Q: The target is a ribosomal protein eL8/eL30/eS12/Gadd45 domain-containing protein from Amylolactobacillus, with the sequence: MIDNKQKVLNLLGLAQKAGKVISGTEMVAHAIQGKTVNLVLLASDSSENTIKEFAFLSDKFQIQLVSTFSSQEISDALGKKRKVVAVQDRGFSRAMLDKLNKECD

The starting nanobody, numbered sequentially like the target, is: QVQLVESGGGLVQAGGSLRLSCAASGFISNALIMAWYRQAPGKEREWVAAIFVSDSSAKYADSVKGRFTISRDNAKNTVYLQMNSLKPEDTAVYYCYVNSNRRYWGQGTQVTVSA

The two are predicted to dock like this:
């Protein structure tokens, strides 16, 4: 059972309700370049070109990116079809990363 | 904790070749990019080459295009840098780098190219 992964998805849903989530390939890419987001979630089943684009942006602009979740998992958490989303809040982002790091450790 | 370990550095004459290797001490999940950076004395660390995990395509800094080749072994989670036609200006500490859900840096390996 993936309790910490589900907790991250629940936090994503709460961040959306708080108005702290943006979504969409173009919107998130722009936000990374402007450094206006703290964490990017990229669907693990994204196309190779999308993965490469966001991995490069993450490195260039030093914005944390995670690709742990499928598009279905992200979409279920948000109640909308989404492949690329970003969190615009340090508190939510830190809480999500802490749970992901415990899962990976 | 996962650590990156570089090897293959050393002293070589201009025009020579070296092959750098970088291995992870453990498994790195969700790796996206593997890359090499270098830092010459008195200069800032600079990007040299990157390889994308998804399709093994590569990118190079202009200063090394045509001379350096980055590659990797999918089964071993190892990345290589083949350096040919080395010049004294390639002298630097070379660092391995992996971007995943965390950023990993190696401790570096010295490459010295004598005239």
């Amino acid at each position: 059972m993936i309790d910490n992964k589900q907790k991250v998805l629940n936090l994503l849903g709460l961040a959306q309700k708080a108005g702290k989530v943006i979504s969409g390939t173009e919107m998130v890419a722009h936000a990374i370049q402007g450094k206006t987001v703290n964490l990017v979630l990229l669907a693990s089943d994204s196309s190779e070109n999308t993965i490469k684009e966001f991995a490069f942006l993450s490195d260039k602009f030093q914005i944390q990116l995670v690709s742990t979740f499928s598009s279905q998992e992200i979409s279920d958490a948000l109640g909308k079809k989404r492949k690329v989303v970003a969190v615009q809040d340090r508190g939510f982002s830190r809480a999500m990363l802490d749970k992901l790091n415990k899962e990976c450790d | 904790q996962v650590q990156l370990v570089e090897s293959g550095g050393g002293l070589v004459q201009a025009g020579g070749s070296l092959r750098l290797s970088c291995a992870a001490s453990g498994f790195i999940s969700n790796a996206l990019i593997m890359a090499w950076y270098r830092q010459a004395p008195g200069k800032e660390r600079e990007w040299v080459a990157a390889i994308f995990v998804s399709d093994s395509s590569a990118k190079y800094a202009d200063s090394v295009k045509g001379r350096f080749t980055i590659s990797r072994d999918n089964a071993k989670n190892t990345v290589y840098l083949q350096m040919n036609s080395l010049k004294p200006e390639d002298t630097a500490v070379y660092y391995c780098y992996v971007n995943s859900n965390r950023r990993y840096w190696g401790q570096g390996t010295q490459v010295t190219v004598s005239a």

A: Every structure and outcome here is a computed prediction, not a laboratory measurement.

Q: The first round changes the binder's Arg103 to Met, in CDR3. Is predicted binding better, worse or the same?

A: Better, so it carries forward. Arginine forms a salt bridge with target Asp59 and hydrogen bonds to Ser58 and Ile63. Methionine instead lies against target Gln64 and bonds to it through the backbone. Binder Asn99 and Ser100 also gain bonds to Gln64, while Tyr97 and Asn99 lose theirs to Asp59. The loop may settle better around Gln64.

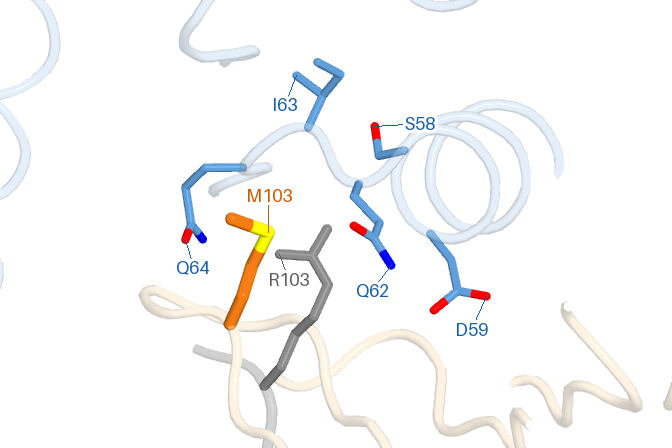
Arg103 to Met near target Ser58, Asp59 and Gln64, with the old side chain gray, the new one orange and target residues blue. Here and below, any dashes link polar atoms that lie close in one sampled model; the text goes by what most predictions agree on, which may be fewer bonds.

Q: Does Leu32 to Tyr, in CDR1, favour or disfavour binding?

A: It disfavours predicted binding and is dropped. Leucine nestles against target Ile51, Ala55 and Leu65, whereas the tyrosine variant cannot be placed reliably. That greasy patch probably suits a smaller, nonpolar side chain.

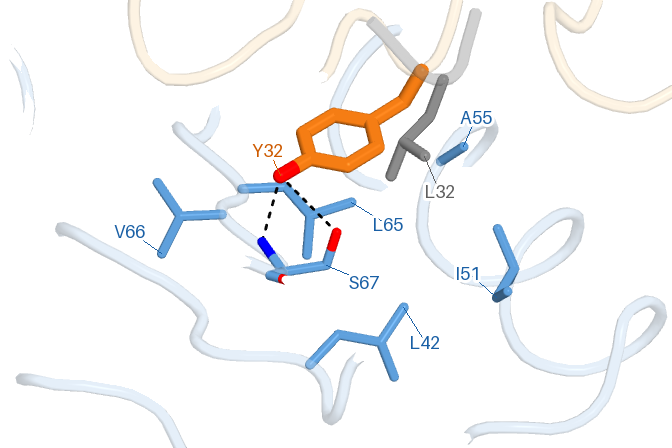
Leu32 to Tyr near target Ile51, Ala55 and Leu65.

Q: Would you keep or drop Ile33 to Leu, next door?

A: Drop it; predicted binding suffers. Isoleucine touches target Ala55, Phe56 and Asp59. Leucine misses Phe56, and binder Leu32 loses target Ile51, so the different branching may shift CDR1.

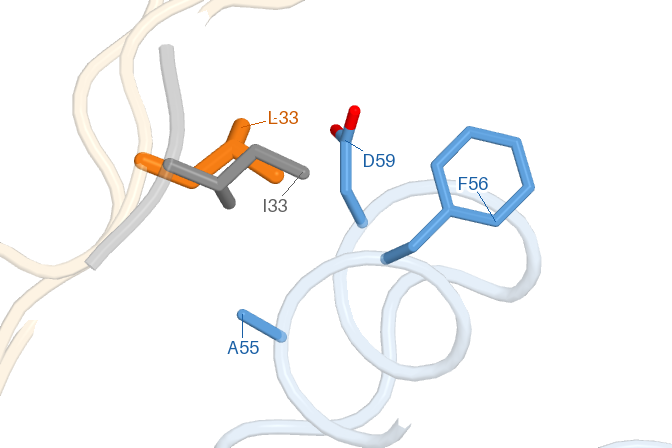
Ile33 to Leu near target Ala55, Phe56 and Asp59.

Q: Do Leu32 to Met, Ala50 to Lys and Phe52 to Tyr together make a stronger binder?

A: No, a far weaker one is predicted, and all are dropped. Leu32 covers its greasy patch, while in CDR2 Ala50 grazes target Asp59 and Phe52 meets Lys52 and Phe56. The variant has no dependable pose, and the blame cannot be divided.

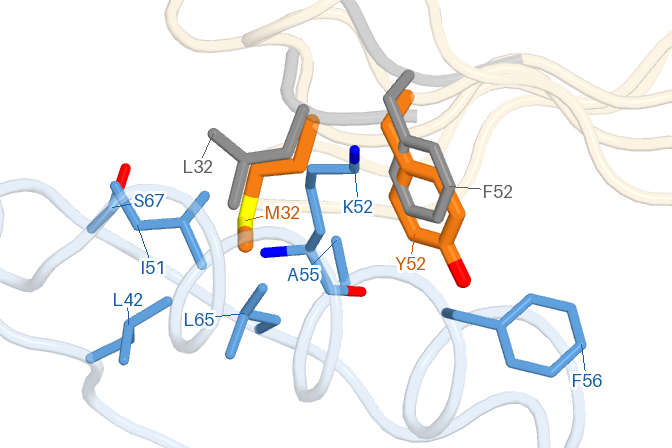
Leu32 to Met and Phe52 to Tyr, laid onto the earlier pose, near target Ile51, Lys52 and Phe56.

Q: How does Asn101 to Leu, in CDR3, compare with the best design so far?

A: It is predicted to bind better, and joins Met103. The backbone bond to target Gln64 stays, and leucine adds contact with the target's Leu100 and Asn101. Covering that helix surface plausibly outweighs the backbone bond that Met103 loses.

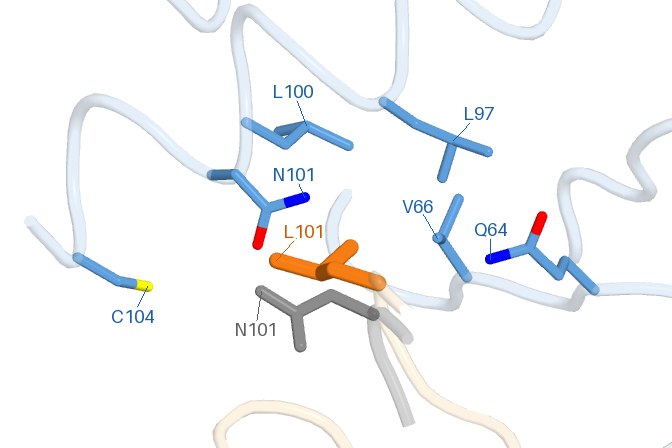
Binder Asn101 to Leu near target Gln64, Leu100 and Asn101.

Q: Does Leu101 to Pro then help or hinder?

A: It hinders predicted binding, so leucine stays. Proline holds none of leucine's contacts steadily, and binder Ser100 loses its backbone bond to target Gln64. The rigid ring probably bends the loop and cannot reach the helix.

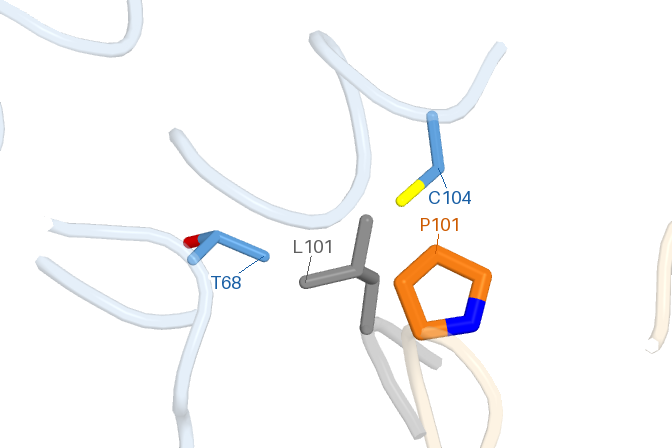
Leu101 to Pro, with the old binder laid onto the new pose, near target Thr68 and Cys104.

Q: Would you keep the combination of Asn30 to Ser, Ile33 to Ser and Asn99 to Gln?

A: Keep it; predicted binding improves. Position 30 loses only a faint touch on target Thr68. Ser33 trades isoleucine's packing for a hydrogen bond to target Asp59. The longer Gln99 retains the bond to target Ile63's backbone and adds bonds to Gln64 and Leu65's backbone, though binder Leu101 loses its bond to Gln64. The new polar pairings may explain the gain, but no mutation earns individual credit.

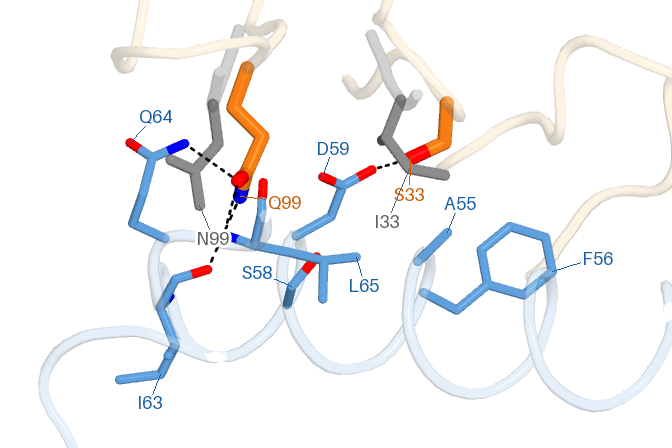
Asn99 to Gln and Ile33 to Ser near target Asp59, Ile63, Gln64 and Leu65.

Q: Is the Gln99 to Glu variant a stronger binder?

A: No, it is predicted to be far weaker, and is discarded. Glutamine bonds to target Ile63, Gln64 and Leu65; with glutamate, the pose is uncertain. Glutamate cannot donate hydrogen bonds to backbone oxygens and brings negative charge near target Asp59, either of which could hurt.

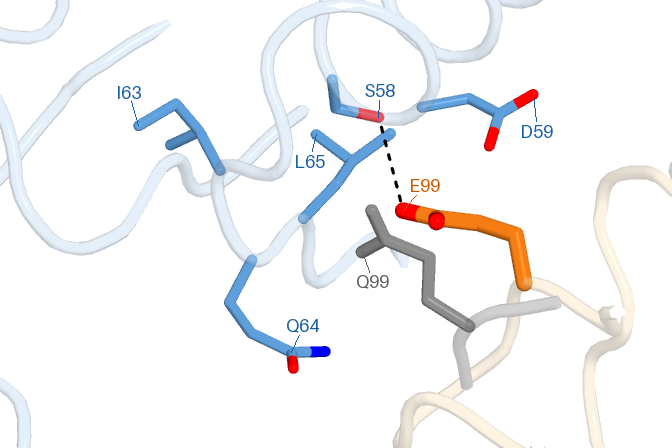
Gln99 to Glu near target Asp59, Ile63, Gln64 and Leu65.

Q: Is Asp55 to Thr, in CDR2, better, worse or the same?

A: Far worse in the prediction, so aspartate stays. It forms a salt bridge with target Lys52, which neutral threonine cannot replace, and no reliable pose emerges. The charge pair likely anchors CDR2.

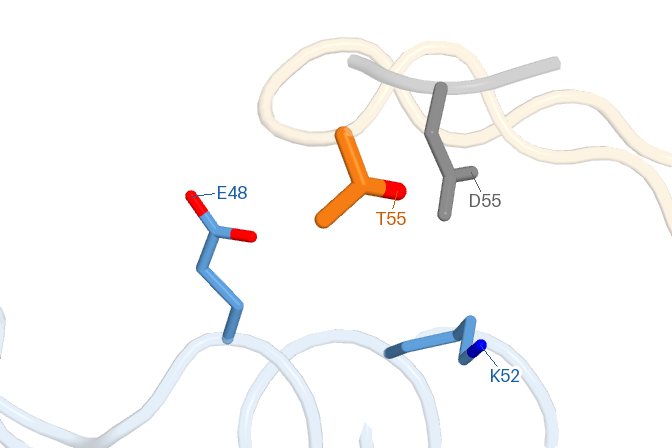
Asp55 to Thr near target Glu48 and Lys52.

Q: What does Arg102 to Leu, in CDR3, do for binding?

A: It strongly disfavours predicted binding and is dropped. Arginine only brushes target Gln64, yet the leucine variant has no trustworthy placement. The contacts don't explain this.

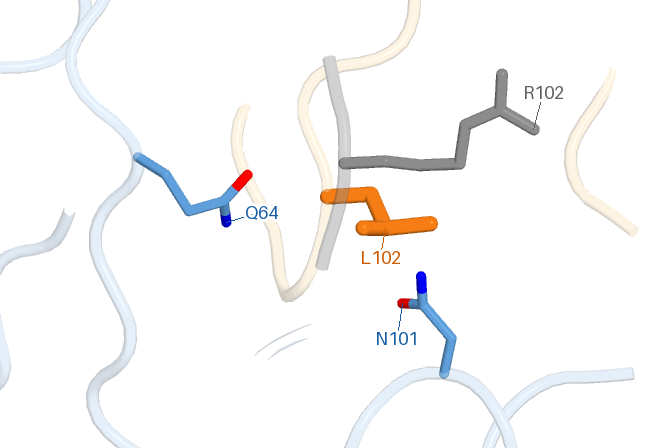
Arg102 to Leu near target Gln64 and Asn101.

Q: Keep or drop Leu32 to Phe, Ser33 to Asn and Tyr97 to Met, made together?

A: Drop them; predicted binding suffers badly. Leu32 sits against target Ile51 and Ala55, while Ser33 and CDR3's Tyr97 both engage target Asp59. The variant cannot be positioned with confidence. Crowding at 32 would fit the tyrosine result, but any of the three could be responsible.

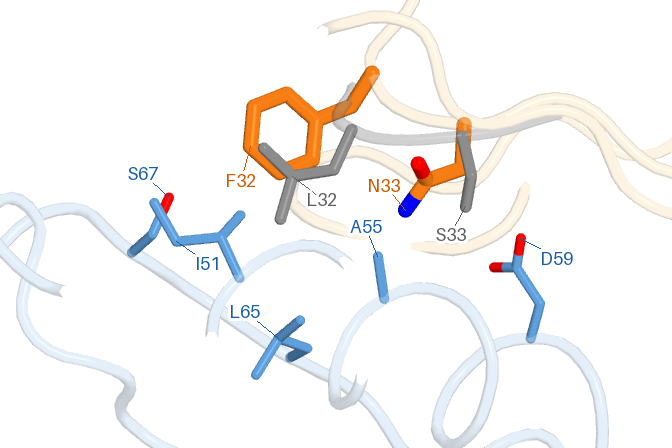
Leu32 to Phe and Ser33 to Asn, laid onto the earlier pose, near target Ile51, Ala55 and Asp59.

Q: Is binding stronger with Phe52 to Leu, Ser57 to Tyr and Arg102 to Phe?

A: No, it is predicted to be much weaker, so none carries forward. Phe52 spans target Glu48, Ile51, Lys52, Ala55 and Phe56; leucine reaches only Lys52 and Phe56. Tyr57, in CDR2, swaps serine's hydrogen bond to target Lys52 for contact with Phe56, and Phe102 hardly meets the target. Binder Tyr37 and Ser54 also lose hydrogen bonds. Losing Arg102 may contribute again, but is not isolated here.

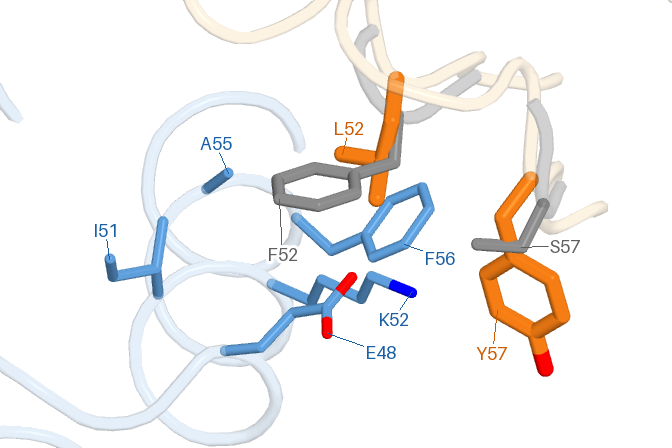
Phe52 to Leu and Ser57 to Tyr near target Glu48, Lys52 and Phe56.

Q: Where does Ala31 to Pro, in CDR1, stand against the best design so far?

A: About level in predicted binding, and alanine stays. Neither residue makes lasting contact with the target, which probably explains the indifference.

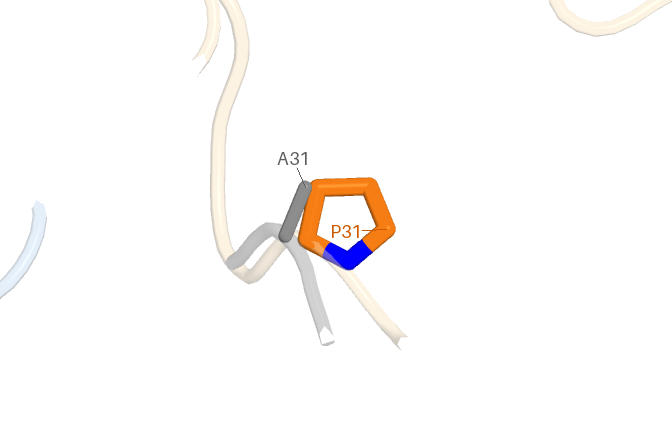
Ala31 to Pro, with no target residue close enough to draw.

Q: Does Ser100 to His, in CDR3, favour binding?

A: It favours predicted binding and carries forward. Serine's backbone bond to target Gln64 goes, histidine just grazes target Cys104, and binder Gln99 now rests against Gln64. The loop may sit more snugly, though these contacts hardly explain the gain.

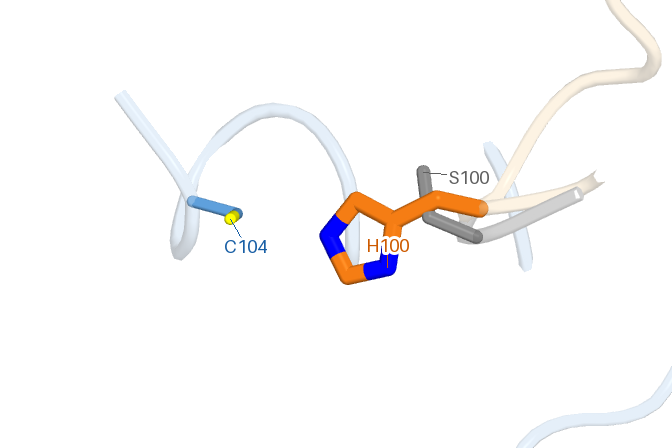
Ser100 to His near target Cys104.

Q: Would you keep Phe52 to Ile?

A: Either way; predicted binding hardly shifts, and phenylalanine stays. Isoleucine retains target Lys52 and Phe56 but gives up Glu48, Ile51 and Ala55, suggesting the ring's wider reach is dispensable.

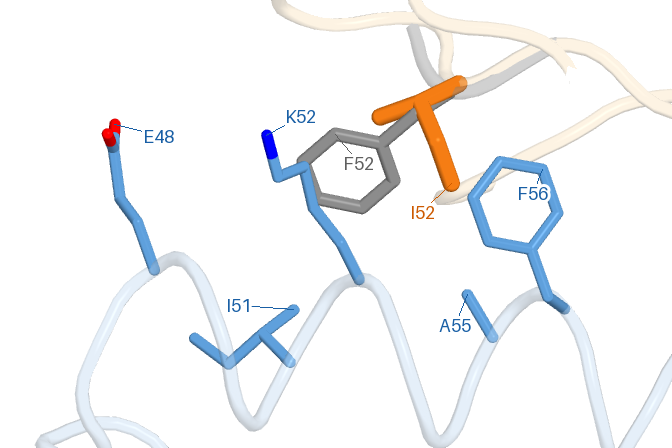
Phe52 to Ile near target Glu48, Ile51, Lys52, Ala55 and Phe56.

Q: Does Phe52 to Trp give a stronger binder?

A: No, a weaker one is predicted, and it is dropped. Tryptophan keeps phenylalanine's contacts and adds a hydrogen bond to target Glu48. However, binder Leu32 loses target Ile51, and Ser57 no longer rests against target Lys52. The larger ring may push its neighbours away.

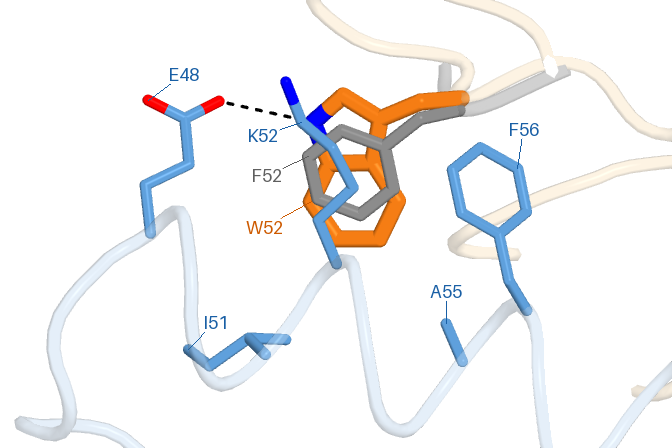
Phe52 to Trp near target Glu48, Ile51, Lys52, Ala55 and Phe56.

Q: Which design is best overall?

A: The one carrying Ser30, Ser33, Gln99, His100, Leu101 and Met103. It is predicted to bind far better than the start, with a confidently modelled interface. Its sequence is: QVQLVESGGGLVQAGGSLRLSCAASGFISSALSMAWYRQAPGKEREWVAAIFVSDSSAKYADSVKGRFTISRDNAKNTVYLQMNSLKPEDTAVYYCYVQHLRMYWGQGTQVTVSA

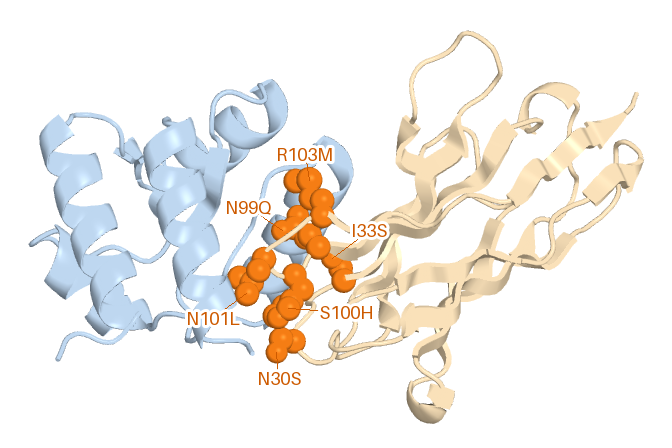
The final complex, with the target pale blue, the binder pale orange and side chains that differ from the start as orange spheres.

Q: What does this target want from a binder?

A: Along the target helix from Glu48 to Asp59, the predictions favour moderately sized nonpolar side chains: leucine at binder position 32, and phenylalanine or isoleucine at 52. Polar partners surround them, with Asp55 and Ser57 facing target Lys52, and Ser33 facing Asp59, although that serine is never tested alone.

At the target's Gln62 to Leu65 loop, they favour a neutral hydrogen-bond donor, Gln99, with Met103 lying alongside. Leu101 covers the helix at target Leu100, while His100 and Arg102 are preferred for reasons the contacts leave unclear.

They argue against tyrosine at binder position 32, leucine at 33 or 102, tryptophan at 52, glutamate at 99, proline at 101, and giving up the Asp55 salt bridge.